# Side-chain swaps in a nanobody against a DUF35 protein

The nanobody covered a patch of strands, loops and a little helix on a DUF35 domain-containing protein from Planctomycetales, where aromatic side chains lay among charged ones. All structures and binding effects were computed, not measured.

Target sequence: MDQRTVARLYFQSRSDDKVVVQIPGTNYQLHLKTTGTVEPTPQGRVRGVIRCSVWKVDFVSAGGAYIEPVYGRPRRVQGHVIGSLESGNSIIVDVQNQPIVADLPDRWQASEIAEGTKVGLDVYEGATFEAAPAAASV

Starting nanobody: QVKLEESGGGLVQAGGSLRLSCAASGSISSLKFVGWFRQAPGKEREFVADILISDGKTYYADSVKGRFTIYRDNYKNTVYLQMNSLKPEDTAVYYCNAYDKAILYYYWGQGTQVTVSS

Predicted complex (target, then binder):
């Protein structure tokens, strides 16, 4: 698991195949799909990868970093590109100091979107959270 | 500036076929791709197919692979979507879409209705 993709979040709730996580220091509560075990620390923290599938890429010159809506499944993700994955056609977007992995539509290649670029991404339903293994006592 | 005009929509029985056309007027030399999205009532807009202007490579949504074919007529500045084996779930407004890489701008057509009856 690429450490650049690992978000550090607060656990809010889990039901069936869904988890709700909060971005620390914000009011964002993201509703994400998950199939694995999600075990928060005693302080309510979870670590994992947020992944979404992009259907539209915008290059934006103004505005802040945000996720729309604040409560619910992500519909739009806006932030700065901090890297790309060697496998797959994906970019890593920093939003509110947390990484989100965005799988690009085939008409876009990750190599066309440089680190530091500000993007607004419209995403499909079904964004996921995959819990990362807890770091051993470090 | 580019203007996109769709045509070819209509009512068709399940299992039937339609061909949508997207005619582009104006300079298309800076377009990266031309393609199609669709939006059914109560659903979000979704990708259907596109074709890259530079090399003609095509991409399809999984839901339409093997049934839909996108292709281009360079002489007419027109992109076609051949839709075969149509299903009721293909019912939607279909939008032509293009991206201009020189000005970082998306063009959208007005949409054409496709209705597939069972």
């Amino acid at each position: 698991m690429d450490q650049r993709t690992v978000a550090r979040l607060y656990f809010q709730s889990r039901s069936d195949d869904k988890v709700v996580v909060q971005i620390p220091g914000t009011n964002y509560q993201l509703h994400l799909k998950t199939t694995g075990t999600v075990e928060p620390t005693p302080q309510g923290r979870v670590r994992g990868v947020i992944r979404c599938s992009v259907w539209k890429v915008d290059f934006v010159s103004a505005g802040g970093a945000y996720i729309e809506p604040v409560y619910g499944r992500p519909r739009r993700v806006q932030g700065h590109v901090i890297g790309s994955l060697e496998s797959g056609n994906s970019i890593i977007v920093d939003v509110q100091n947390q990484p989100i992995v965005a799988d690009l539509p085939d008409r876009w290649q990750a190599s066309e979107i440089a680190e530091g670029t500000k993007v607004g991404l419209d995403v499909y339903e079904g964004a996921t959270f995959e819990a990362a293994p807890a770091a051993a006592s470090v | 500036q580019v203007k996109l005009e769709e045509s070819g929509g209509g009512l068709v029985q399940a299992g039937g076929s339609l061909r949508l056309s997207c005619a582009a007027s104006g300079s298309i030399s800076s377009l990266k791709f031309v393609g199609w999205f669709r939006q059914a009532p109560g659903k979000e807009r979704e990708f259907v197919a596109d074709i890259l202007i530079s090399d003609g490579k095509t991409y399809y949504a999984d839901s339409v692979k093997g049934r839909f074919t996108i292709y281009r007529d360079n002489y007419k500045n027109t992109v076609y979507l051949q839709m075969n084996s149509l299903k009721p779930e293909d019912t939607a407004v279909y939008y032509c879409n293009a991206y201009d890489k020189a000005i970082l701008y998306y063009y959208w057509g007005q949409g054409t209705q496709v209705t597939v009856s069972s």

Numbering runs sequentially along each chain and follows no antibody scheme. At the start, binder Phe33 lay against target Arg107 and Trp108, binder Asp50 paired with that arginine, and binder Lys32 and Tyr99 touched the tryptophan. Binder Tyr106 met a target strand at Lys56 and Val57. Each round made swaps in the template, the best design up to that point.

## CDR2 beside target Asp106 and Arg107

In round 1, following L52I, the binder was predicted to bind more tightly than the starting design. Leu52 in CDR2 had only grazed target Arg107, whereas Ile52 packed against it. Branching closer to the backbone may have brought nonpolar surface up to the arginine's aliphatic stem in this setting. The variant became the template.

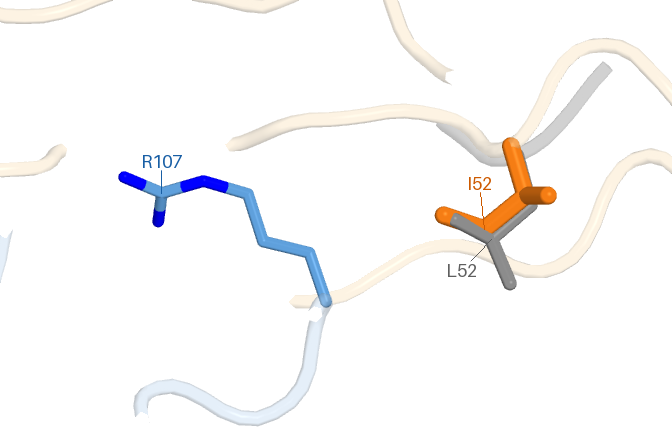
L52I beside target Arg107, with the old side chain gray, the new one orange and the target's residues blue. Only one of the repeated predictions is pictured each time, with dashes for its possible hydrogen bonds; some don't hold up in repeat predictions, and the text doesn't count them.

With D55S+Y59H+A102G present in round 2, the binder's modelled hold tightened. In CDR2, Tyr59 had touched target Asp106 and Arg107, while the smaller His59 touched only Asp106. Binder positions 55 (CDR2) and 102 (CDR3) made no lasting contact before or after, but binder Lys101 gained a salt bridge to target Glu112. The glycine may have let CDR3 settle differently, although no swap could be credited separately. All three were carried forward.

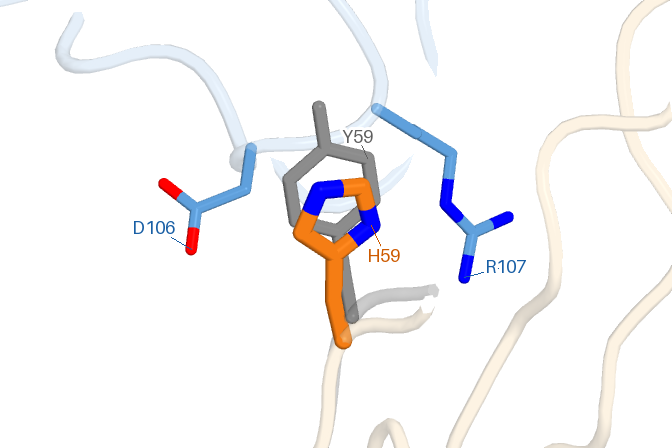
Y59H beside target Asp106 and Arg107.

## The CDRs around target Arg107 and Trp108

Round 3 assessed K32R+I52T+H59Y, whose predicted binding was far weaker than the template's. In CDR1, Lys32 had rested on target Trp108, hydrogen-bonded to the Arg107 backbone and paired with Glu112. The variant could not be placed reliably, so its contacts were unknown. Arginine's broader head may have fitted the lysine's site poorly, or polar threonine may have weakened packing on Arg107; the return to Tyr59 confounded both readings. The template was kept.

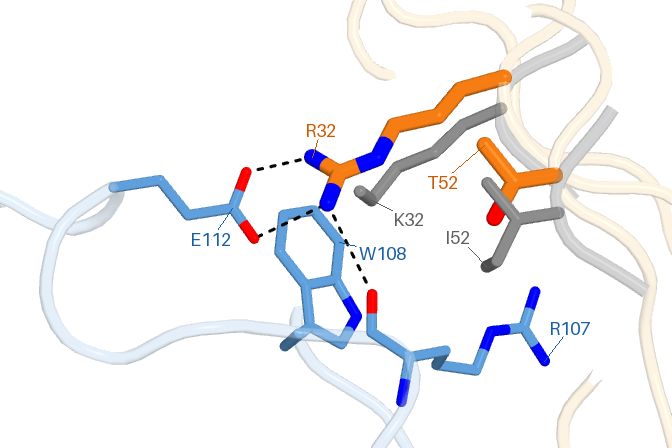
K32R and I52T with target Arg107, Trp108 and Glu112.

With K32I+F33D+D50E in round 4, computed affinity fell steeply, and the swaps were dropped. No dependable complex emerged. The binder had given up the charge that paired with target Glu112 and the ring that lay on Arg107 and Trp108, while the CDR2 acid paired with Arg107 had grown by one carbon. Any of these could have contributed.

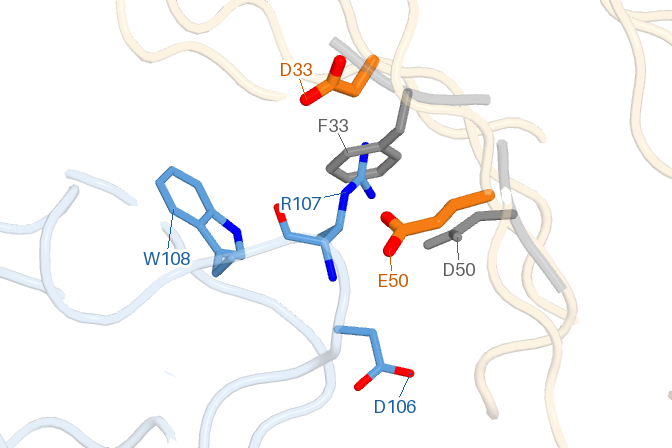
D50E and F33D with target Asp106, Arg107 and Trp108.

For the modelled complex, K32L+I52Y+Y106F in round 5 was a strongly affinity-reducing change and was not retained. The binding arrangement was uncertain. Leucine could not supply the polar bonds of binder Lys32, tyrosine added bulk beside target Arg107, and phenylalanine removed the hydroxyl from CDR3 Tyr106, which had hydrogen-bonded to the target Val57 backbone. Their separate costs were unresolved.

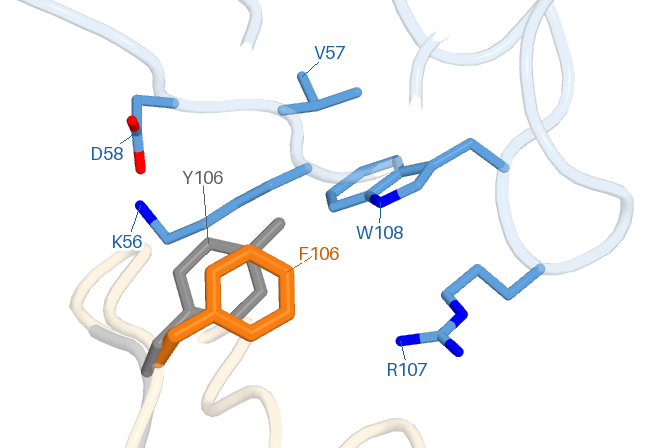
Y106F laid onto the earlier design's pose, with target Lys56, Val57, Asp58, Arg107 and Trp108.

In round 6, the I52L reversion did not appreciably alter predicted affinity. Leucine now packed against target Arg107, as isoleucine had, suggesting that either isomer could serve in this background. The salt bridge from binder Lys101 to target Glu112 disappeared without evident cost. The template retained Ile52.

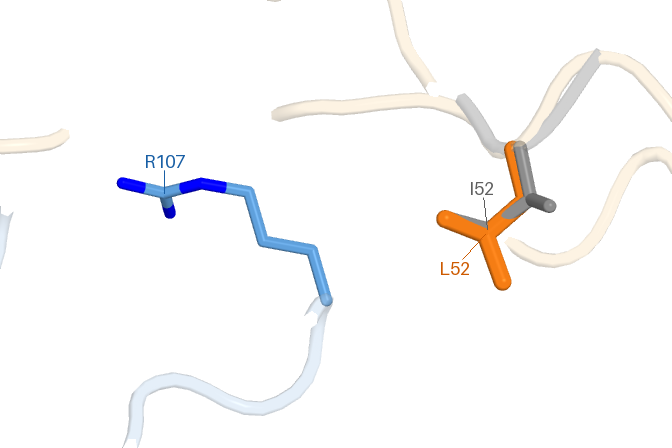
I52L beside target Arg107.

## Aromatic contacts on the target strand and loop

Following Y106A in round 7, the binder was expected to bind far less tightly. Binder Tyr106 had lain against target Lys56 and Val57 and hydrogen-bonded to the latter's backbone, and without it no reliable complex was found. A methyl group presumably could replace neither the ring's surface nor its hydroxyl. Tyrosine stayed.

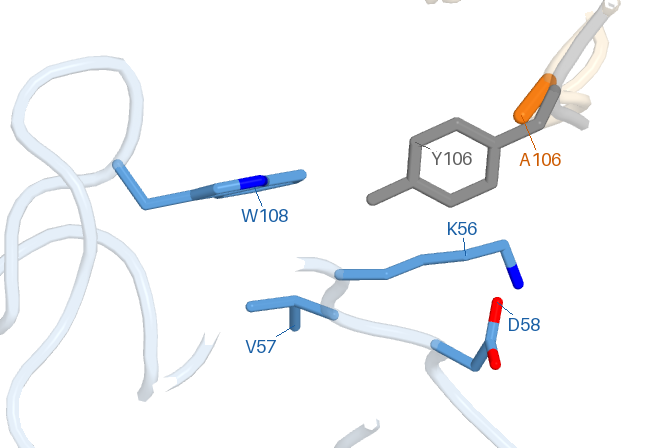
Y106A laid onto the earlier design's pose, with target Lys56, Val57, Asp58 and Trp108.

Once F33G was present in round 8, the predicted hold loosened sharply, so the template stood. Glycine removed the CDR1 ring that had spanned target Arg107 and Trp108, and the binder's placement became uncertain. An aromatic face suits both the flat guanidinium of arginine and the indole of tryptophan, so lost packing was a likely cause, perhaps alongside added backbone flexibility.

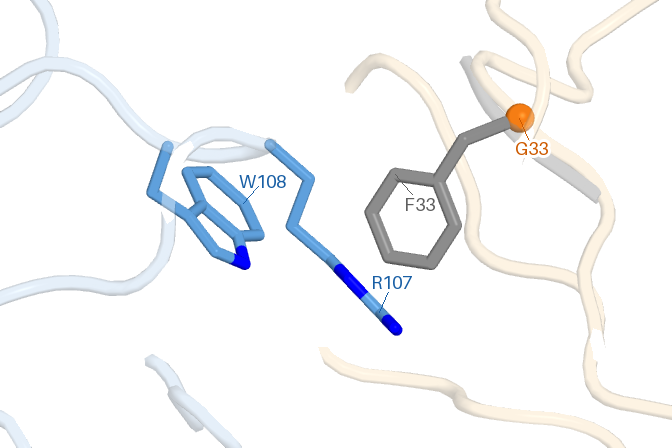
F33G laid onto the earlier design's pose, with target Arg107 and Trp108.

## CDR3 facing target Glu112, Trp108 and Phe59

Round 9 assessed K101P, whose computed binding was stronger than the template's. Binder Lys101 had formed a salt bridge with target Glu112, whereas Pro101 had no persistent target contact, so the contacts did not explain the gain. Proline restricts the backbone and may have favored the bound shape of CDR3. The swap entered the template.

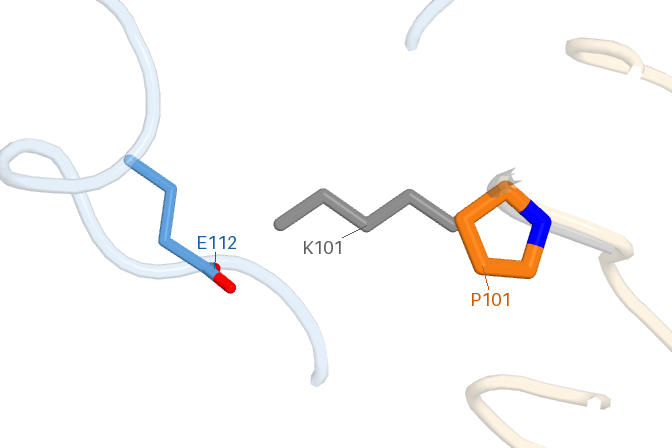
K101P near target Glu112.

With Y99E in round 10, predicted affinity dropped greatly, and the swap was discarded. Binder Tyr99 had rested against target Trp108, and the variant had no well-defined placement. A flexible, charged side chain was probably a poor substitute for a ring fitted against the indole.

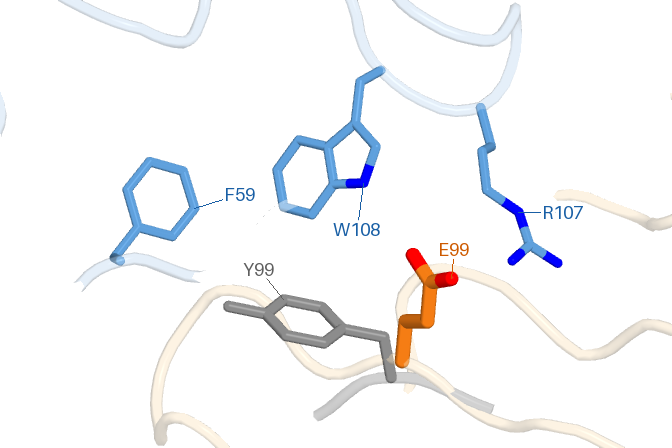
Y99E laid onto the earlier design's pose, with target Phe59, Arg107 and Trp108.

L104N, in round 11, was roughly affinity-neutral in the modelled complex. Binder Leu104 had packed against target Phe59, while Asn104 hydrogen-bonded to that residue's backbone. The polar contact apparently made up for the nonpolar one. The template kept leucine.

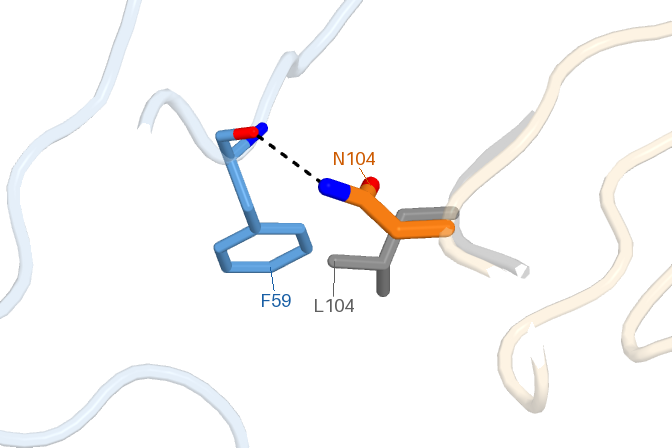
L104N beside target Phe59.

In round 12, Y99W greatly decreased computed affinity and was not adopted. Binder Trp99 still touched target Trp108 and also reached Phe59, but binder Tyr106 lost a hydrogen bond it had made to target Trp108. The larger ring may have disturbed its neighbors. Together with Y99E, this suggested a site suited to a ring of about tyrosine's size.

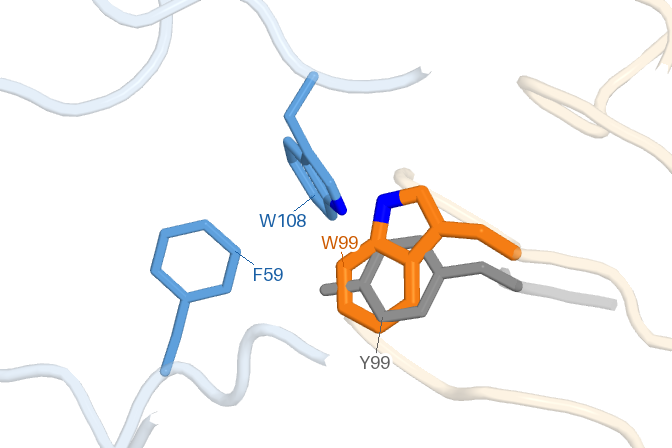
Y99W with target Phe59 and Trp108.

## The target Asp106–Trp108 loop and its surroundings

Following I53K+H59Y+L104S in round 13, the binder was predicted to bind much less tightly, leaving the template unchanged. Binder Ile53 in CDR2 had made no stable target contact, while His59 had touched target Asp106 and Leu104 target Phe59. No trustworthy complex was obtained. The old contacts did not readily explain so large a loss, since earlier designs had accommodated both Tyr59 and a polar residue at 104.

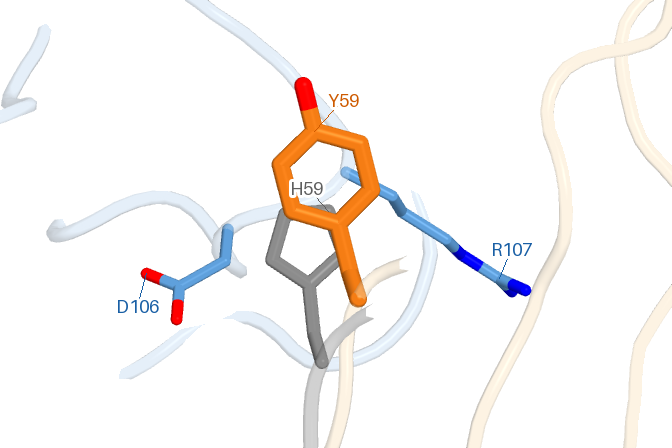
H59Y beside target Asp106 and Arg107.

With F33D alone in round 14, the modelled hold loosened severely, and Phe33 was retained. The variant could not be positioned with confidence, so this swap was damaging even without its round 4 partners. Aspartate could in principle pair with target Arg107, but apparently could not replace the ring's packing there and on Trp108.

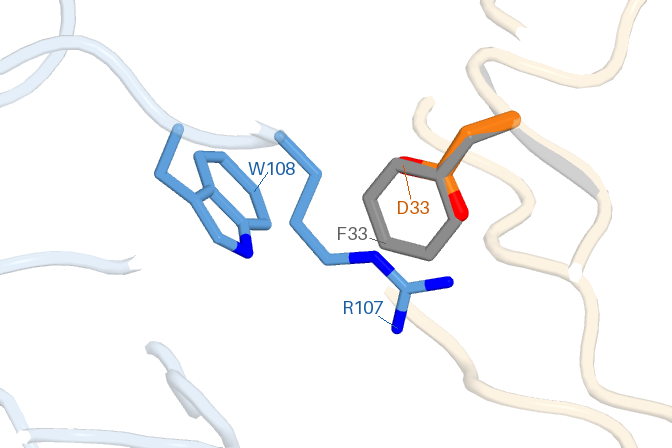
F33D laid onto the earlier design's pose, with target Arg107 and Trp108.

Round 15 assessed F33E, whose predicted binding was far weaker than the template's. The longer acid also gave no settled complex and was set aside. Glycine, aspartate and glutamate all fared badly, pointing to the missing ring against target Arg107 and Trp108 as the shared cause.

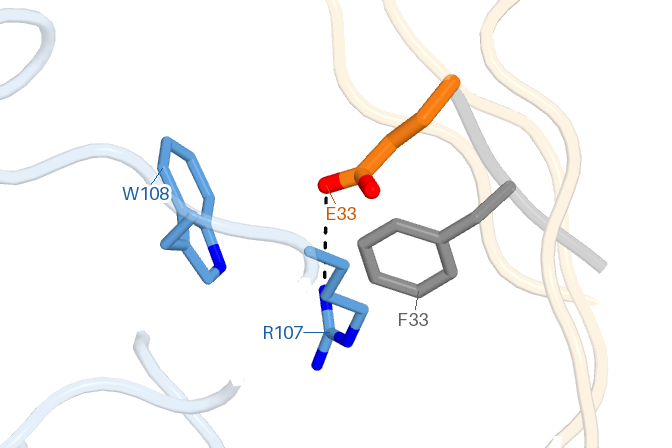
F33E with target Arg107 and Trp108.

## The whole interface

The best design was the round 9 template, carrying L52I+D55S+Y59H+K101P+A102G. Its predicted binding was far better than that of the start, and its interface was modelled with confidence.

Final nanobody: QVKLEESGGGLVQAGGSLRLSCAASGSISSLKFVGWFRQAPGKEREFVADIIISSGKTHYADSVKGRFTIYRDNYKNTVYLQMNSLKPEDTAVYYCNAYDPGILYYYWGQGTQVTVSS

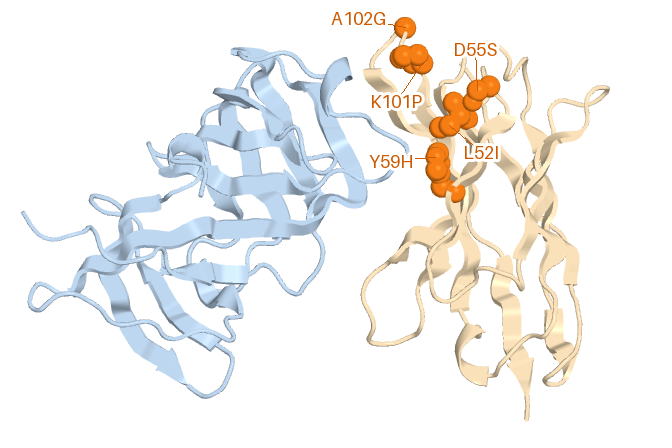
The final complex, with the target pale blue, the binder pale orange and side chains that differ from the start as orange spheres.

The predictions favored a binder that surrounded target Arg107 and Trp108 with well-fitted rings: phenylalanine at 33, tyrosine at 99, and tyrosine at 106, which also bonded to the target Val57 backbone. The best design kept binder Lys32 and Asp50 as charge partners for target Glu112 and Arg107, though neither was swapped alone. Framework contacts, including binder Glu44 with target Arg73 and Arg75, went untested.

Elsewhere in the binder, the predictions allowed isoleucine or leucine at 52 and leucine or asparagine at 104, and preferred proline to lysine at 101. Ser55, His59 and Gly102 were supported only as a group. The predictions disfavored stripping the ring from 33 or 106, placing an acid at 33 or 99, and enlarging 99 to tryptophan.